# Side-chain swaps in a minibinder against an NlpC/P60 protein

The target is an NlpC/P60 domain-containing protein from Emticicia.

Target sequence: MISVSSCKILRSKAPENTPIRENIYTKKIISTARNYTGVPYKSGGNDEKGLDCSGLLCLTFKEIGVKLPRISWQQAEYFPAINLPNIQKGDLVFFVTVGKNISHSGIVTEVKNENDIRFIHASSSKGVIEDNMMTNYWKSRFAKVCRPQYTDLAKQ

Starting binder: QESEQEYVQRLVDEAKELVKLLRNPSEAARLKKVLYEADENGEDVEKVLEKFMKEIEAEGSEEEPEESDEFDGLKDPAIELVEMIARKQAQ

Predicted structure:
């Protein structure tokens, strides 16, 4: 659908034909993730009774037929990396919260401005919520932004 | 016998309850410090949590717990650290 060639050219013009199809999948993953708002945090959780951060991504992307790896650092390698200034809604964000490896993840739901970028994630104390990733806490732990690729999906 | 996942979840639940007892960023920082030390020294994280909870309860507080986005943001790291250590120790 969306051609691979539009993804290969880093300096090419803004994708004229990409926004509509990516908006559909982007809207779907965001609405799906928001349906889990308030689901409590559960270590290893992967359903509406309890979710961890990477479980939320797995459950959300399953809705559009994409099976993500179960562990957050593997998810961070599944889609192409994006420079932080180019972040947009629907991107996946990854953090190092404990240890040395990527240990937390979420989905960007809104880019209000450079100091307020909202993402939905499974908070260990609050369950699934939307937070600002540009707070000192999240910004200092930021590791990577990745952009989902929907070109292999034969969907409406 | 308690499975690894049951043990980890029980410790996560205990950490969730403990962070509700934290009243200020200083207590949150102290909890993180003892958890990192427990990981480094191989101390039983369950016992560390029990000891910390008793210390907090014994110290008491004359002030209302603080409420701020910055203080609330310190609670998740403590829970995640307990989860990480519990997974290591359950092996």
């Amino acid at each position: 659908m969306i051609s691979v060639s539009s993804c290969k050219i880093l300096r090419s013009k803004a994708p004229e034909n990409t926004p509509i199809r990516e908006n559909i999948y982007t809207k779907k993953i965001i609405s799906t993730a928001r349906n889990y708002t308030g689901v409590p945090y559960k270590s290893g959780g992967n359903d509406e009774k309890g979710l961890d951060c990477s479980g939320l991504l797995c459950l959300t992307f399953k809705e559009i037929g994409v099976k993500l790896p179960r562990i957050s650092w593997q998810q961070a390698e599944y889609f192409p990396a994006i420079n932080l200034p180019n972040i947009q809604k629907g991107d996946l964000v990854f953090f190092v919260t404990v240890g040395k490896n990527i240990s937390h993840s979420g989905i960007v739901t809104e880019v209000k401005n450079e100091n307020d970028i909202r993402f939905i994630h499974a908070s260990s104390s609050k369950g699934v919520i939307e937070d600002n990733m540009m707070t000192n806490y999240w910004k200092s732990r930021f590791a990577k932004v990745c952009r989902p690729q929907y070109t292999d999906l034969a969907k409406q | 016998q308690e499975s690894e996942q049951e043990y980890v979840q029980r410790l996560v639940d205990e950490a969730k309850e403990l962070v509700k007892l934290l009243r200020n960023p200083s207590e949150a920082a102290r909890l993180k410090k003892v958890l990192y030390e427990a990981d480094e020294n191989g101390e039983d994280v369950e016992k560390v949590l029990e000891k910390f909870m008793k210390e907090i309860e014994a110290e008491g507080s004359e002030e209302e717990p603080e409420e701020s986005d910055e203080f609330d943001g310190l609670k998740d790291p403590a829970i995640e650290l307990v989860e990480m250590i519990a997974r290591k120790q359950a092996q």

All structures and binding effects here are computed predictions that would need confirming by experiment.

## Q to R at position 5

Each mutant is compared with the reference, the best design so far, initially the starting binder. Binder Q5, in helix 1, hydrogen-bonds to the backbone of target S43. With R here, the model finds binding about equally likely, and the reference stays. R5 makes no lasting contact, so the original bond seems dispensable.

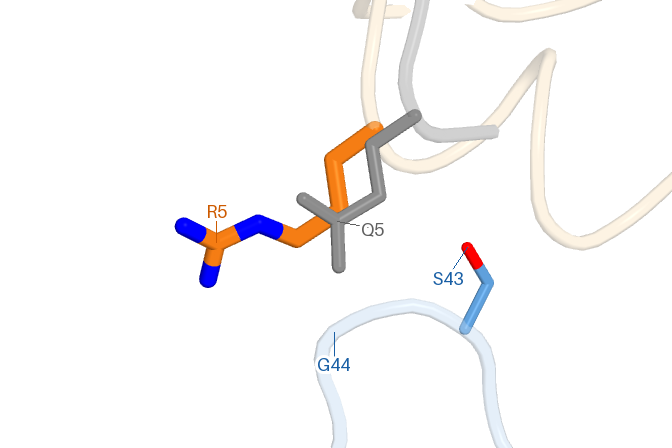
Q to R at position 5 near target S43 and G44, with the old side chain gray, the new one orange and the target's residues blue. Each close-up shows one of several predicted models, with close polar atoms joined by dashes; some don't hold up in repeat predictions, and the text doesn't count them.

## E to I at position 83, R to H at position 87

In binder helix 4, E83 hydrogen-bonds to and rests against target Y41 and S43, while R87 hydrogen-bonds to S43. This mutant is less likely to bind, by the model, and has no reliable placement on the target. Isoleucine's side chain cannot hydrogen-bond, which may matter, though either swap could be responsible.

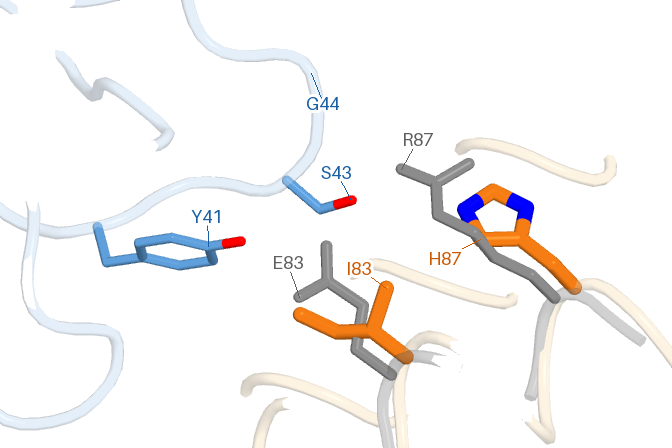
The swaps at positions 83 and 87, with target Y41, S43 and G44.

## Q to R at position 9, L to M at position 81

Binder Q9, in helix 1, lies against target K42 and hydrogen-bonds to the S43 backbone. Binder L81, in helix 4, touches target V98. The predicted chance of binding falls, and the docking becomes uncertain. Arginine could be repelled by K42, but its effect cannot be separated from methionine's.

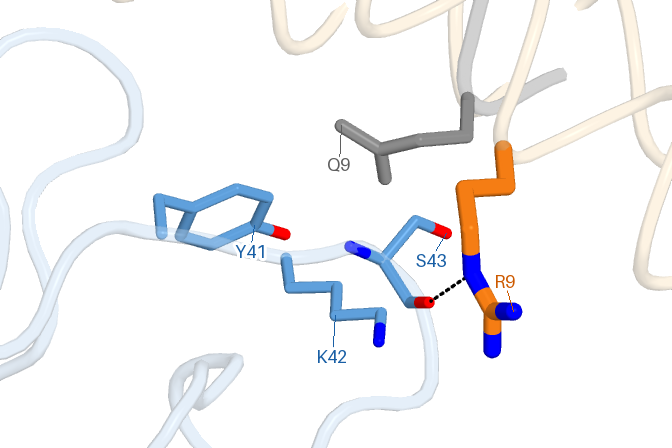
Q to R at position 9, with target Y41, K42 and S43.

## M to E at position 84

Binder M84, in helix 4, sits against target V98. The model rates the mutant less likely to bind and cannot place it confidently. A charged carboxylate is probably a poor neighbour for the hydrophobic valine.

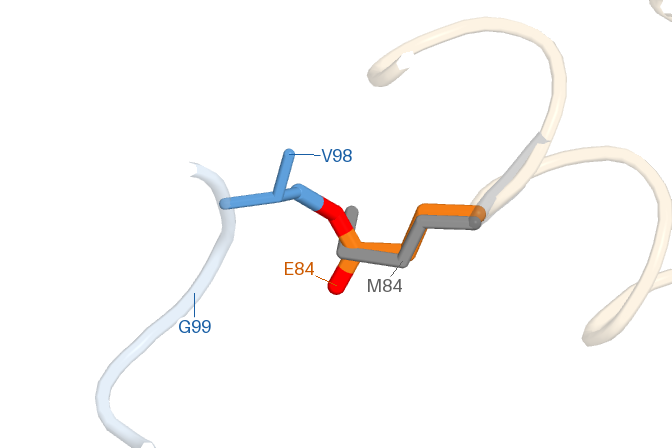
M to E at position 84, with target V98 and G99.

## V to A at position 12, D to E at position 76

Binder V12, in helix 1, touches target Y41. Binder D76, in helix 4, hydrogen-bonds with target S123, S124 and S125. Binding becomes less likely in the model, with no trustworthy complex. Alanine may cover too little of the tyrosine, or the longer glutamate may overshoot the serines.

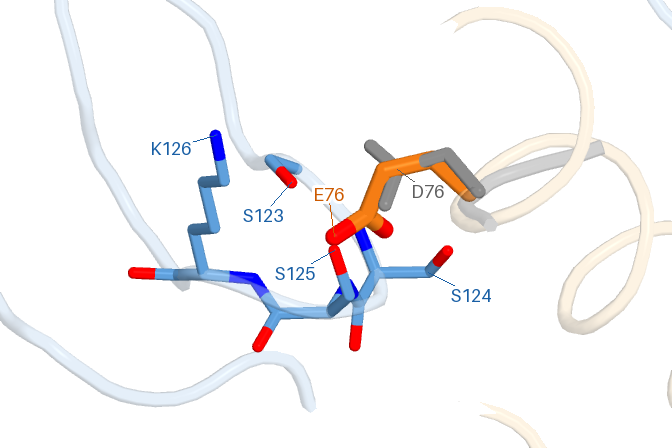
D to E at position 76, overlaid on the reference pose, with target S123 to K126.

## E to A at position 83

This swap alone trims the binder side chain that hydrogen-bonds to target Y41 and S43. By the model, the mutant is less likely to bind. Its position on the target is unresolved, suggesting that glutamate's reach and hydrogen bonds help anchor helix 4.

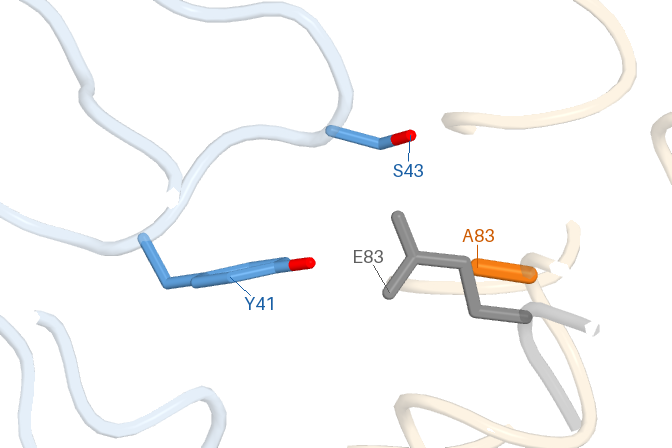
E to A at position 83, with target Y41 and S43.

## K to M at position 32, E to Q at position 83

Binder K32, in helix 2, has no persistent target contact, while E83 engages target Y41 and S43. The pair lowers the modelled likelihood of binding and yields no dependable pose. Glutamine keeps glutamate's shape but trades a charged oxygen for a hydrogen-bond donor, which may suit those hydroxyls less. The swap at 32 could also contribute.

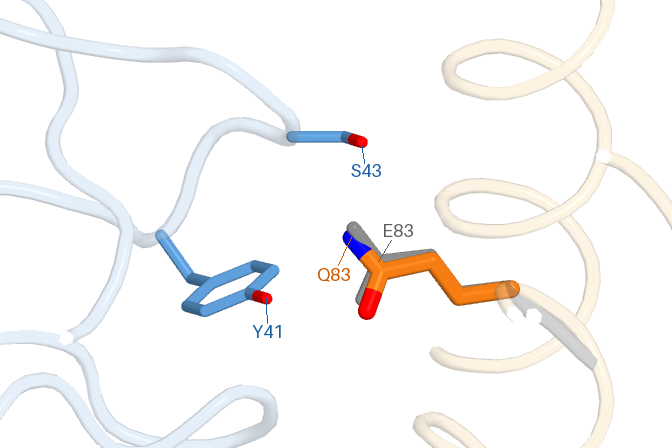
E to Q at position 83, overlaid on the reference pose, with target Y41 and S43.

## Q to L at position 5

Leucine replaces the binder glutamine that bonds to the backbone of target S43. The mutant is predicted to be less likely to bind, and its placement is uncertain. Losing the bond is an incomplete explanation, since arginine loses it harmlessly. The position may simply prefer a polar side chain.

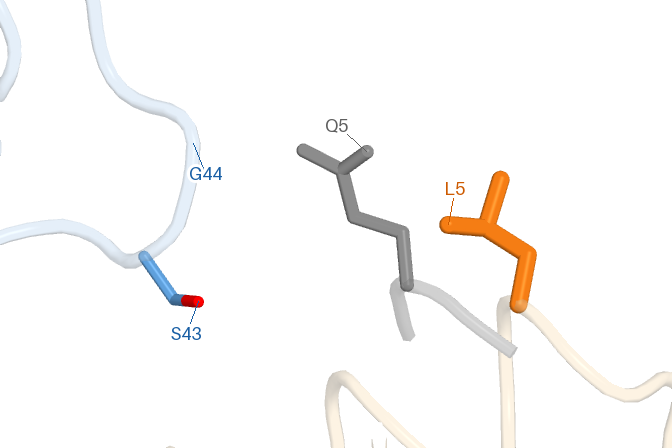
Q to L at position 5, overlaid on the reference pose, with target S43 and G44.

## K to S at position 16, D to S at position 76

Binder K16, in helix 1, lies along target Y41 and hydrogen-bonds to its backbone. Binder D76 holds the target's S123 to S125 loop. The model judges binding less likely and settles on no clear arrangement. Serine may be too short at either site.

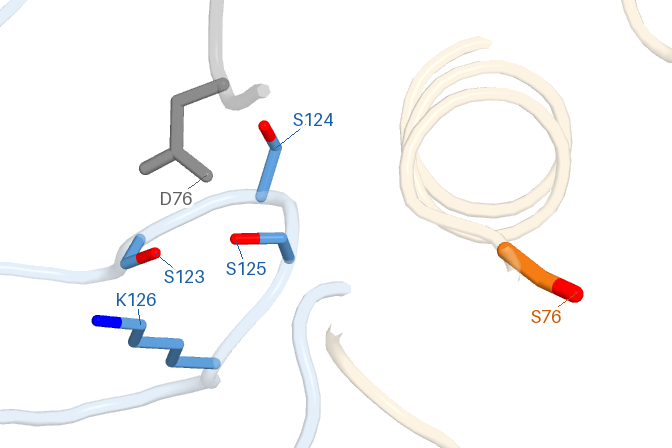
D to S at position 76, overlaid on the reference pose, with target S123 to K126.

## Q to F at position 9, L to I at position 81

Binder Q9 contacts target K42 and S43, and binder L81 meets target V98. This mutant is less likely to bind in the model, which offers no firm pose. Phenylalanine adds bulk and gives up the hydrogen bond, while isoleucine's branching suits helices less well. Either could be the cause.

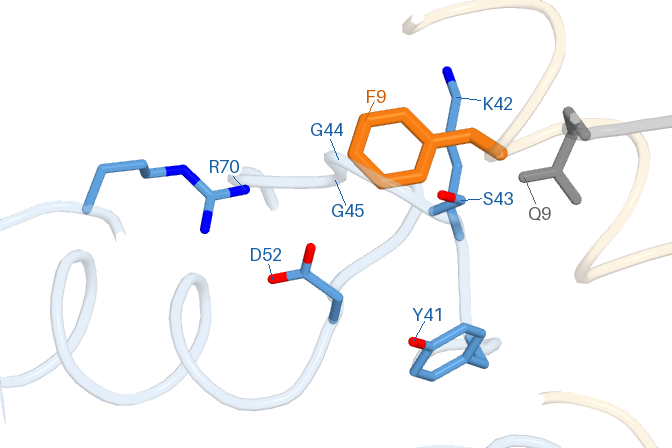
Q to F at position 9, overlaid on the reference pose, with target Y41 to G45, D52 and R70.

## Q to N at position 9

This swap shortens the binder amide that touches target K42 and bonds to the S43 backbone. By the model, the mutant is more likely to bind, and it becomes the reference. N9 keeps both interactions and also nestles against S43. The shorter amide plausibly fits the loop more snugly.

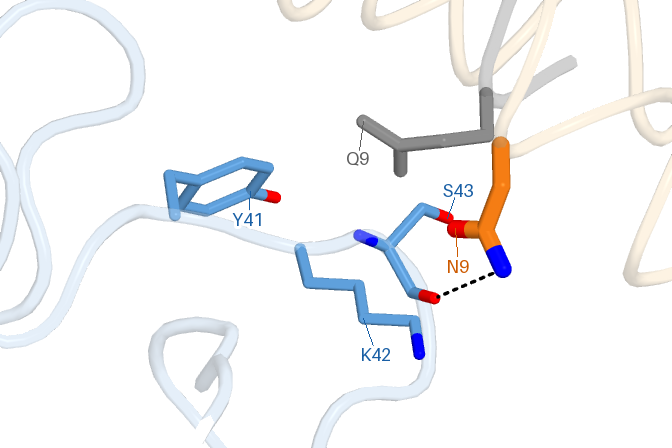
Q to N at position 9, with target Y41, K42 and S43.

## D to S at position 69, R to Q at position 87

In binder helix 4, D69 has no regular target partner, and R87 hydrogen-bonds to target S43. The predicted likelihood of binding rises, so both swaps join N9 in the reference. S69 makes no stable contact, and Q87 only grazes S43. These contacts do not explain the gain, but they suggest the arginine's bond is optional.

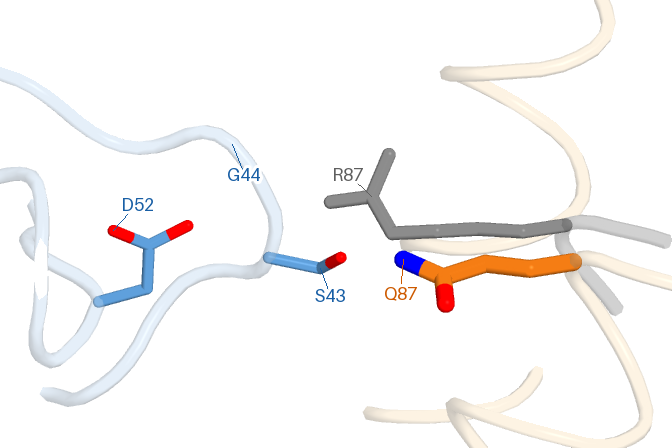
R to Q at position 87, with target S43, G44 and D52.

## E to Q at position 80

Binder E80, in helix 4, hydrogen-bonds to target T97. The model makes this mutant far less likely to bind. Yet Q80 keeps that bond, adds one to target H104 and touches V98, so the contacts do not account for the drop. The negative charge itself may matter.

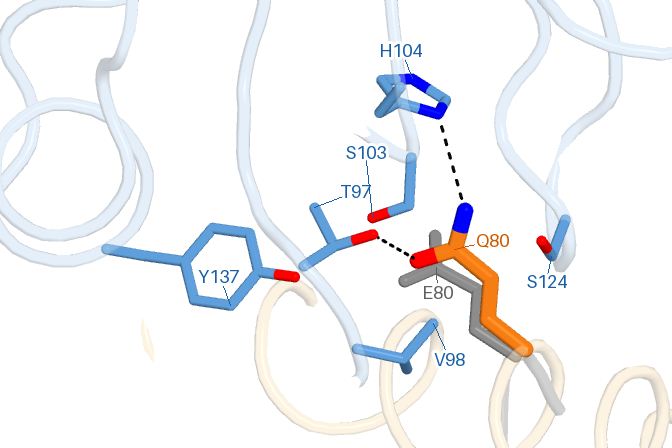
E to Q at position 80, with target T97, V98, H104 and Y137.

## K to Q at position 16, E to K at position 57

Binder K16 leans on target Y41 and bonds to its backbone, whereas E57, in binder helix 3, has no consistent target contact. Binding is much less likely by the model, and no convincing complex emerges. Glutamine may replace lysine poorly, though the charge reversal at 57 could act indirectly.

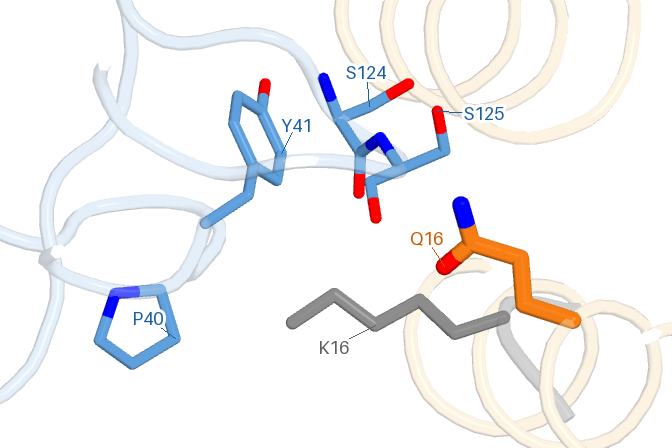
K to Q at position 16, overlaid on the reference pose, with target P40, Y41, S124 and S125.

## E to Q at position 80, L to M at position 81

These binder neighbours contact target T97 and V98, respectively. Their joint replacement sharply cuts the predicted chance of binding and leaves the docking in doubt. Q80 causes a large drop alone, so methionine evidently fails to rescue it.

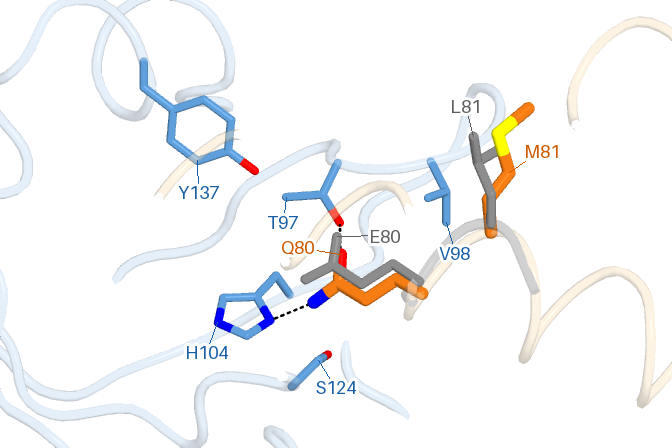
The swaps at positions 80 and 81, with target T97, V98 and H104.

## N to T at position 9, E to M at position 83

Binder N9 contacts target K42 and the S43 backbone. Binder E83 bonds to target Y41 and S43, close to the similarly charged D52. The mutant is far less likely to bind, by the model, and lacks a credible pose. Any relief from repulsion may be outweighed by lost hydrogen bonds at 83 or a poorer fit at 9.

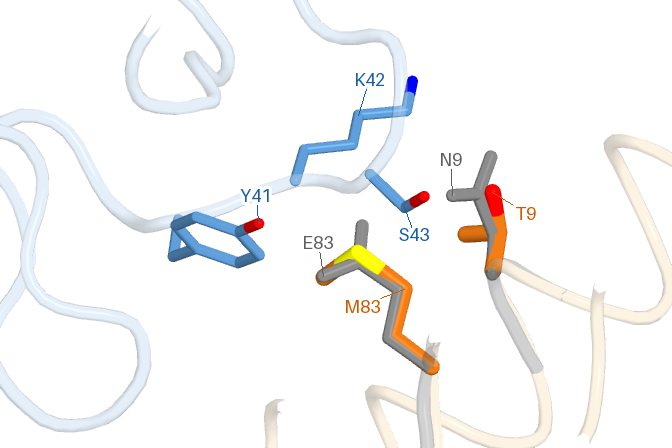
The swaps at positions 9 and 83, overlaid on the reference pose, with target Y41, K42 and S43.

## E to G at position 14, P to E at position 77

Binder E14, in helix 1, makes no sustained target contact, and P77, in helix 4, rests on target Y137. The model finds this mutant far more likely to bind, making it the reference.

G14 also lacks a partner, but E77 forms a salt bridge with target R141. Binder E70 gains a hydrogen bond to the Y137 backbone, and Q5 and N9 engage target S43 more closely, while D76 loses some contact with target S124. The salt bridge is a plausible cause, and removing proline may ease the helix, but neither swap is tested alone.

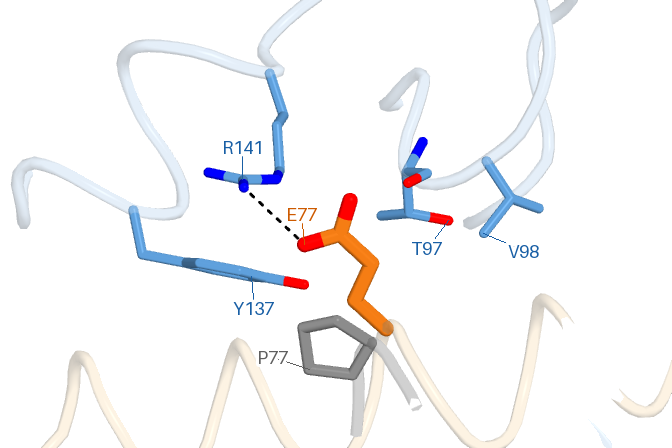
P to E at position 77, with target T97, V98, Y137 and R141.

## What the target wants from a binder

The best design carries N9, G14, S69, E77 and Q87. It has a confidently modelled interface and is predicted to be far more likely to bind than the starting binder.

Best design: QESEQEYVNRLVDGAKELVKLLRNPSEAARLKKVLYEADENGEDVEKVLEKFMKEIEAEGSEEEPEESSEFDGLKDEAIELVEMIAQKQAQ

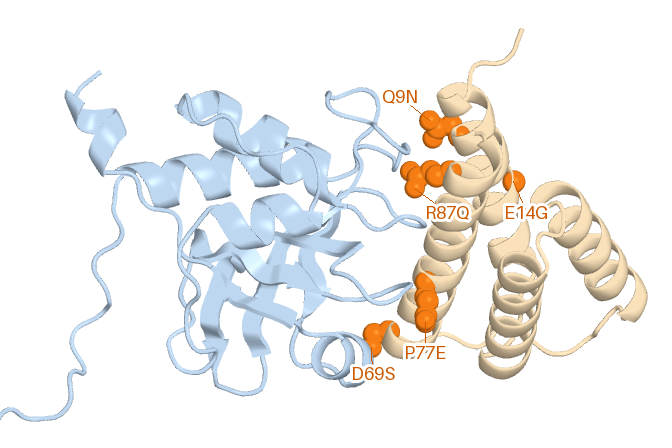
The whole complex, target pale blue and binder pale orange, with side chains that differ from the start as orange spheres.

The predictions favor an acidic face on binder helix 4. Single swaps support E80 beside target T97 and E83 beside target Y41 and S43. Binder D76 at the serine loop and E77 opposite target R141 have support only from paired swaps. Binder D72, which forms a salt bridge with target K126, and I79, against target S124 and S125, are untested.

On binder helix 1, the predictions favor a polar residue at 5 and a short amide at 9, both facing target S43. Binder V12 and K16 cover target Y41 and seem worth keeping, although neither is changed alone.

The predictions argue against neutralizing binder E80, trimming E83, placing leucine at 5 or putting an acid at 84 near target V98. Extra contacts alone, as Q80 shows, need not improve predicted binding.